# Mutations at a nanobody's interface with a bacterial DUF6429 protein

A tryptophan on a strand, next to a patch of leucine-rich helices, was the most distinctive residue of the modelled nanobody site on a bacterial DUF6429 domain-containing protein. All structures and effects described here came from computational prediction, not measurement.

Target sequence: MPIDAAVLALLRLTLHDGRRAWKGFDWDIMDRLHRKGWITDPVGKAKSFAFTDEGLERSEQLLQQLFGKGDEPET

Starting nanobody: QWQLVESGGGLVQAGGSLRLSCTASGFTISDFYLGWYRQTAGNEREWVAFIFIGGTIGYADSVEGRFTISRDNAKNTVYLQMNSLKPEDTAVYYCAAIRLDYYRLRMYLYWGQGTPVTVSS

Folding the sequences together gives this model.
């Protein structure tokens, strides 16, 4: 799985206030997600960013792909 | 069996504090992403705080500076210290643990039962 797609999915887990998420990964990765049109510009002092409409859609799809339905680990 | 059990919720006045605890059984929390979510009536669960496997911590904008997530691996427990509580913090709070299986390319998400928190004005 490409690193950028995995990070976008993980950022979806931090969704709050409609379309905001935690700005916590390396600058390189965050900048690439922005250049791909998935998140707003990560430059600045804010500790969060907003997903674009495309970013919201892709992050949800990628998260669904990572979480398999019905599979639970054995104890 | 794998379980997360939350405790520490209750009724508190605005400006007050609560400490939520979430104890895991059946697995060791040190291998998991750990977090707290909250849910109000009629809304989807919203992220509050996470501890990543590498130890990096993130908070939702509305709780940054007021809430502190921490863990105690010896007690297999994750905490949420909630200070300067506001009526808008009223919600059911859920503990979450996420395990990555890199060989199967899967993520597993576990929830607790929830602990209600009410902040009165």
């Amino acid at each position: 799985m490409p690193i950028d797609a995995a990070v976008l999915a993980l950022l979806r887990l931090t969704l709050h206030d409609g379309r905001r998420a935690w700005k916590g990964f390396d600058w390189d990765i965050m900048d690439r997600l922005h250049r791909k049109g998935w998140i707003t510009d990560p430059v600045g002092k804010a500790k969060s960013f907003a997903f674009t409409d495309e970013g919201l859609e892709r992050s949800e799809q990628l998260l669904q792909q990572l979480f398999g339905k019905g599979d639970e680990p054995e104890t | 069996q794998w379980q997360l059990v939350e405790s520490g919720g209750g009724l508190v006045q605005a400006g007050g504090s609560l400490r939520l605890s979430c104890t895991a059984s059946g697995f060791t929390i040190s291998d998991f992403y750990l977090g707290w979510y909250r849910q109000t009536a009629g809304n989807e669960r919203e992220w509050v705080a996470f501890i990543f496997i590498g130890g990096t911590i993130g908070y939702a904008d509305s709780v940054e500076g007021r809430f502190t997530i921490s863990r105690d691996n010896a007690k297999n427990t994750v905490y949420l210290q909630m200070n300067s509580l506001k009526p808008e913090d009223t919600a059911v709070y859920y503990c979450a643990a996420i395990r990555l299986d890199y060989y199967r390319l899967r993520m597993y998400l576990y929830w607790g039962q929830g602990t209600p928190v009410t902040v009165s004005s």

Numbering is sequential along each chain and follows no antibody scheme. In the starting design, the tryptophan, target W22, lay against binder W47, F52 and T56. Binder framework residues D61 and E64 formed salt bridges with target R20 and K47, respectively, while CDR3 reached target L13, F67, D71 and P73. Each variant carried mutations in the binder and was compared with its parent, the incumbent, meaning the best design up to that point.

## I57L/L105P

I57L/L105P left computed binding about the same, and the starting design remained the incumbent. In CDR2, leucine at 57 only grazed target W22, as isoleucine had. In CDR3, proline at 105 sat more closely against target L66 than leucine had, without a net benefit for the pair.

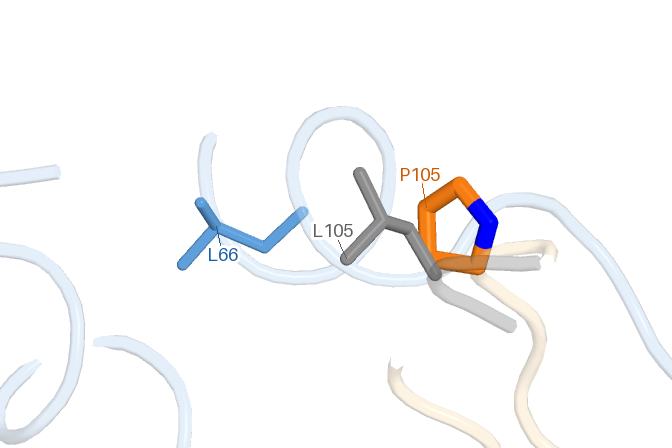
L105P near target L66, with the old binder laid onto the new pose and the old side chain gray, the new one orange and target residues blue. These views use one predicted model apiece and draw its polar contacts as dashes; a bond that most other predictions lack is treated as absent in the text.

## G58N/Y110F

The G58N/Y110F variant was predicted to bind worse. In the incumbent, G58 in CDR2 lay at the edge of target W22, and Y110 in CDR3 rested on target P73. The variant could not be placed reliably, and the effects of adding an amide and removing a hydroxyl could not be separated.

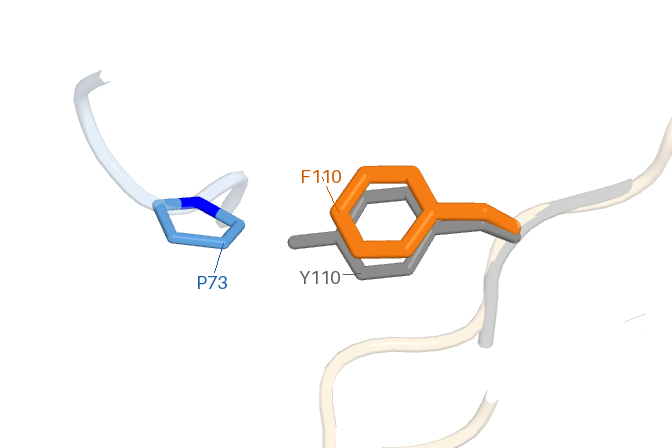
Y110F near target P73, with the variant laid onto the earlier design's pose.

## G58V/L105Y

With G58V/L105Y, computed binding went down. Both mutations enlarged residues that had made only marginal contact, G58 with target W22 and L105 with target L66. Crowding was a possible cause, but there was no dependable pose to confirm it.

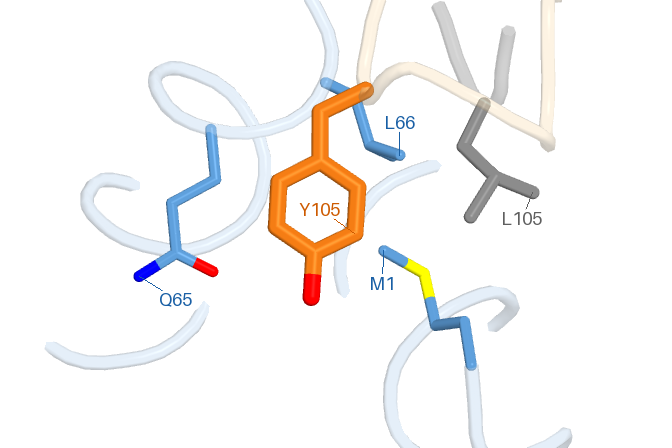
L105Y near target M1, Q65 and L66, with the variant laid onto the earlier design's pose.

## G58Q

G58Q alone lowered computed binding. Although its pose was uncertain, this variant isolated the position shared by the previous two. Glycine may have been preferred because a side chain had little room beside target W22, or because the backbone needed glycine's conformational freedom.

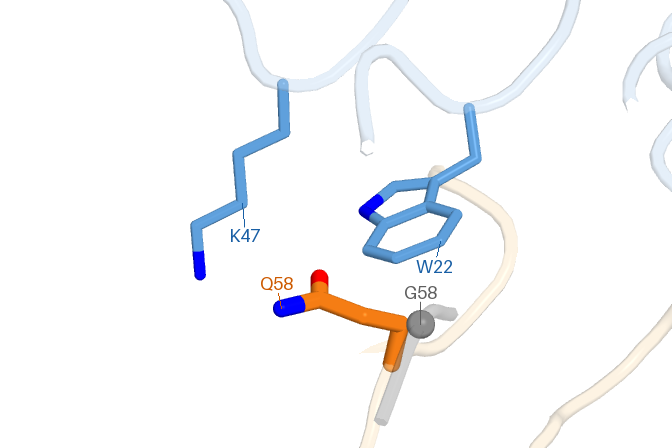
G58Q with target W22 and K47.

## Y59F/Y108W

Y59F/Y108W made no clear difference to computed binding and was not kept. Binder Y59 had skimmed target W22, while Y108 had lain against target D71 and P73. Both replacements were aromatic, which may explain the tolerance, though their contacts could not be assigned with confidence.

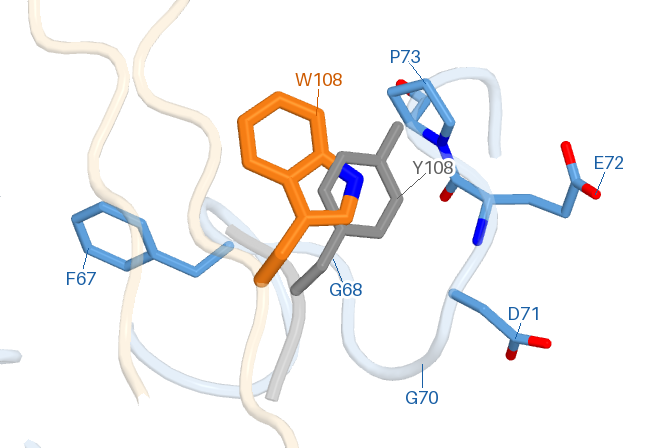
Y108W with target F67, D71, P73 and neighbouring residues.

## I57L/I98F

The I57L/I98F variant was predicted to bind about as well as the incumbent, which stayed in place. Position 57 remained peripheral to target W22. In CDR3, phenylalanine at 98 took over isoleucine's hydrophobic contact with target L13, with no evident advantage from the ring.

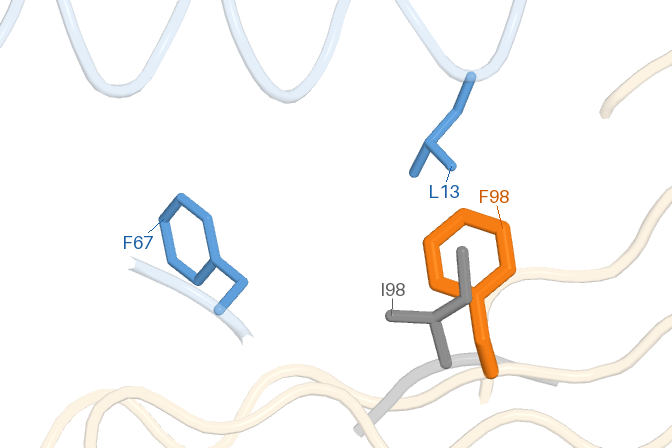
I98F with target L13 and F67.

## F50M

F50M raised computed binding, and this variant became the incumbent. Neither residue at this CDR2 position touched the target consistently, and binder Y108 lost its contact with target D71, so the contacts did not explain the gain. A flexible methionine may have let neighbouring side chains settle better than a rigid ring did.

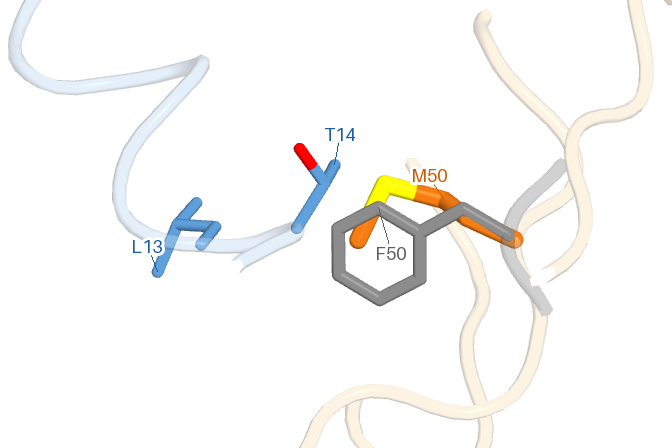
F50M with target L13 and T14.

## I57T/R104Y

Adding I57T/R104Y to the F50M incumbent reduced computed binding. Binder I57 had only brushed target W22, and R104 had no persistent partner on the target. The pair made position 57 more polar and removed a positive charge from CDR3, but without a reliable pose the cause remained unclear.

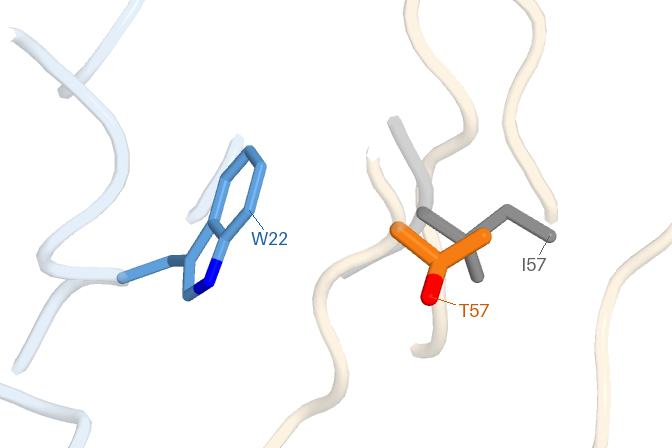
I57T with target W22.

## F52M/I98W

F52M/I98W was predicted to bind worse. In the incumbent, F52 nestled against target W22 and F25, and I98 against target L13. The variant's placement was uncertain. Losing a ring from the aromatic cluster could have been responsible, as could excess bulk at 98, where the smaller phenylalanine had appeared tolerable.

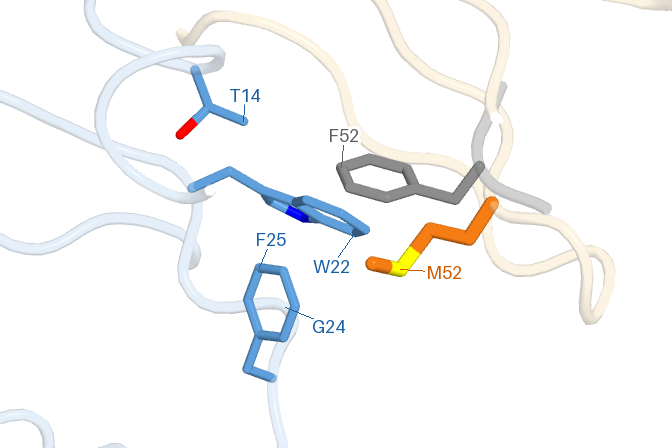
F52M with target T14, W22, G24 and F25.

## Y33I/L105P

With Y33I/L105P, computed binding rose sharply, and both mutations were carried forward. Position 33 in CDR1 stayed in marginal contact with target L10, while P105 touched both target M1 and L66, where leucine had engaged M1. The pose shifted: binder L100 moved from target L10 to M1, Y102 gained a hydrogen bond to the target M1 backbone, and M50 met target T14.

L105P had brought no gain when paired with I57L. The improvement therefore probably depended on the smaller residue at 33 or on the F50M background, possibly acting together with the proline.

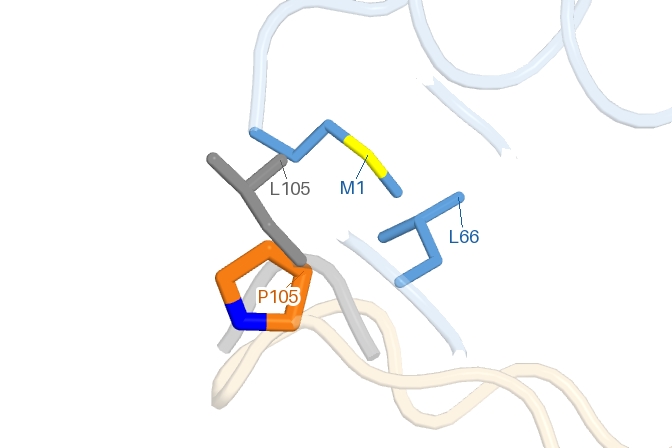
L105P with target M1 and L66.

## G58V/R106W

G58V/R106W was predicted to bind far worse than the new incumbent. It removed the arginine that had formed a salt bridge with target D71 and again placed a side chain at 58, beside target W22. No trustworthy pose emerged. The loss matched the other replacements of G58, leaving the share due to R106W unknown.

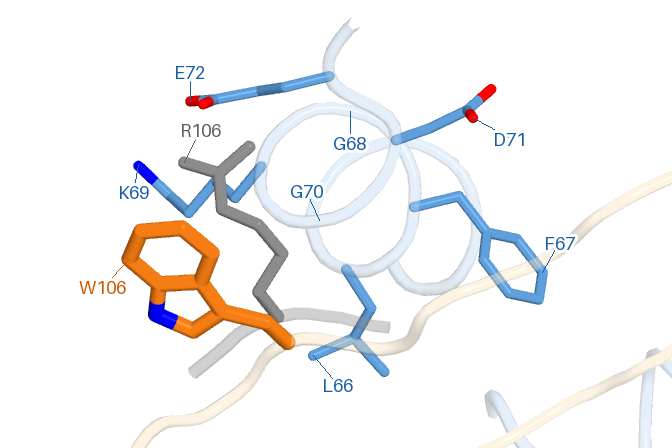
R106W with the target segment from L66 to E72.

## I57T/L109A

I57T/L109A improved computed binding and gave the next incumbent. Threonine at 57 stayed at the margin of target W22. Alanine at 109 kept leucine's contact with target F67 but gave up P73. Elsewhere, binder W2 gained target T75 and Y108 gained target E74, while M50 lost target T14.

The shorter side chain at 109 may have let the target's C-terminal tail settle differently, although neither mutation was tested alone.

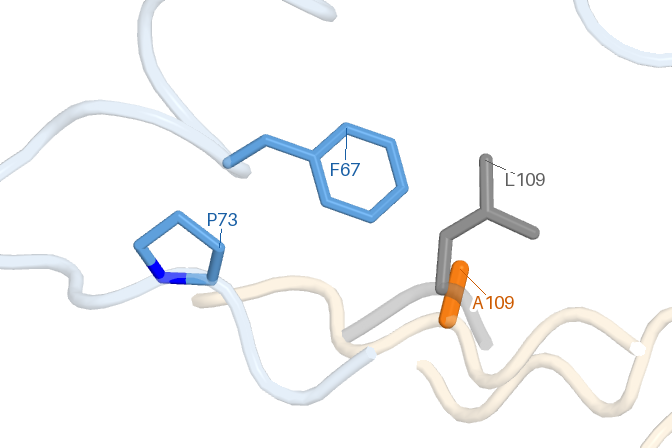
L109A with target F67 and P73.

## P105G

After P105G, computed binding fell, so the proline was retained. It had fitted against target M1 and L66, whereas glycine scarcely reached either. The proline ring probably supplied useful hydrophobic surface and may also have restrained CDR3.

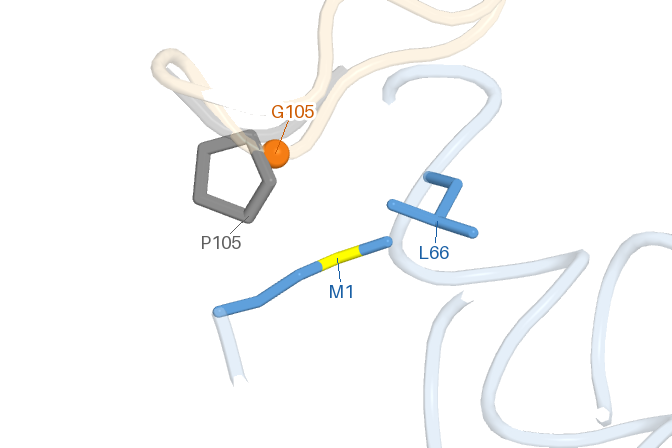
P105G with target M1 and L66.

## Y59F/Y108H

Y59F/Y108H left computed binding essentially unchanged and was not adopted. Position 59 still skimmed target W22. Histidine at 108 exchanged tyrosine's contact with target E74 for a glancing one with F67, and binder W2 lost target T75. These particular tail contacts thus appeared dispensable.

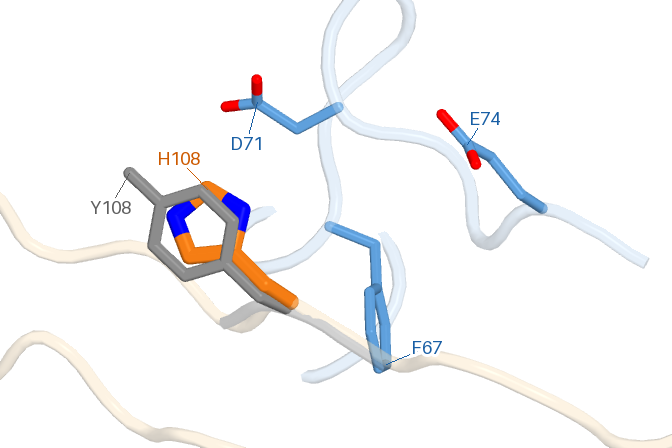
Y108H with target F67, D71 and E74.

## Y102N

Y102N caused a large drop in computed binding. The tyrosine had lain against target M1 and A6 and hydrogen-bonded to the M1 backbone, whereas asparagine held no lasting contact. Binder L100 also lost target M1, P105 lost target L66, and W2 lost target T75. Asparagine can form hydrogen bonds, but it probably lacked the reach and surface to anchor the loop.

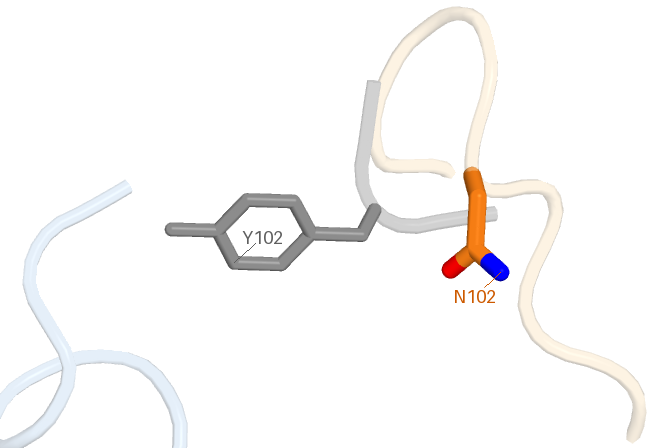
Y102N, with the old binder laid onto the new pose.

## R106M/Y108L

The R106M/Y108L variant was predicted to bind much worse. Binder R106 had by then only grazed target L66, G70 and E74, and methionine settled against target K69 instead. Position 108 switched from target E74 to P73. Binder M50 regained target T14, but L100, P105 and W2 lost the same contacts as with Y102N.

Removing a positive charge near the acidic tail, or disturbing CDR3 more broadly, may have outweighed the new contacts. Neither mutation could be singled out.

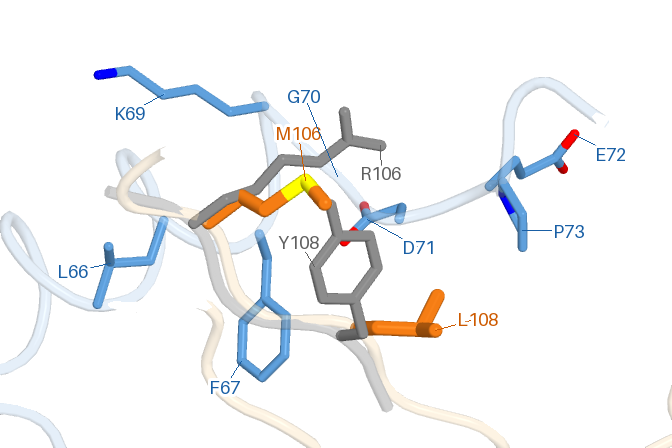
R106M and Y108L with target L66, F67, K69, D71, P73 and neighbouring residues.

## The resulting design

The best design overall was Y33I/F50M/I57T/L105P/L109A. It was predicted to bind far better than the starting nanobody, and its interface was modelled with moderate confidence.

Final sequence: QWQLVESGGGLVQAGGSLRLSCTASGFTISDFILGWYRQTAGNEREWVAMIFIGGTTGYADSVEGRFTISRDNAKNTVYLQMNSLKPEDTAVYYCAAIRLDYYRPRMYAYWGQGTPVTVSS

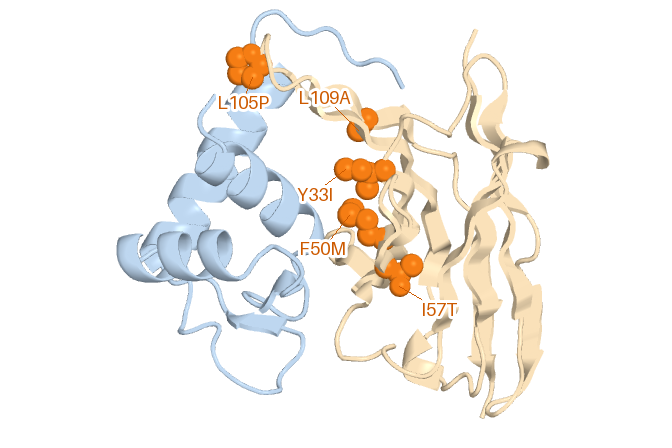
The whole final complex, with the target pale blue, the binder pale orange and the side chains that differ from the start shown as orange spheres.

## What the predictions favored

The predictions favored a CDR3 that covered the target's N-terminus and hydrophobic helices. Single mutations supported tyrosine at 102, against target M1 and A6, and proline at 105, against target M1 and L66. Nonpolar binder residues I98, L100, M107 and A109 completed this surface. Methionine was preferred to phenylalanine at 50, while the smaller residues at 33, 57 and 109 were supported only as members of pairs.

Around target W22, the favored design kept aromatic W47 and F52. It also kept acidic D61 and E64 opposite target R20 and K47, and a hydrogen bond from Y37 to the target L13 backbone, although the framework positions were never varied.

The predictions argued most directly against replacing G58, shortening Y102 to asparagine or exchanging P105 for glycine. Paired mutations also suggested caution about losing the ring at 52 or the arginines at 104 and 106.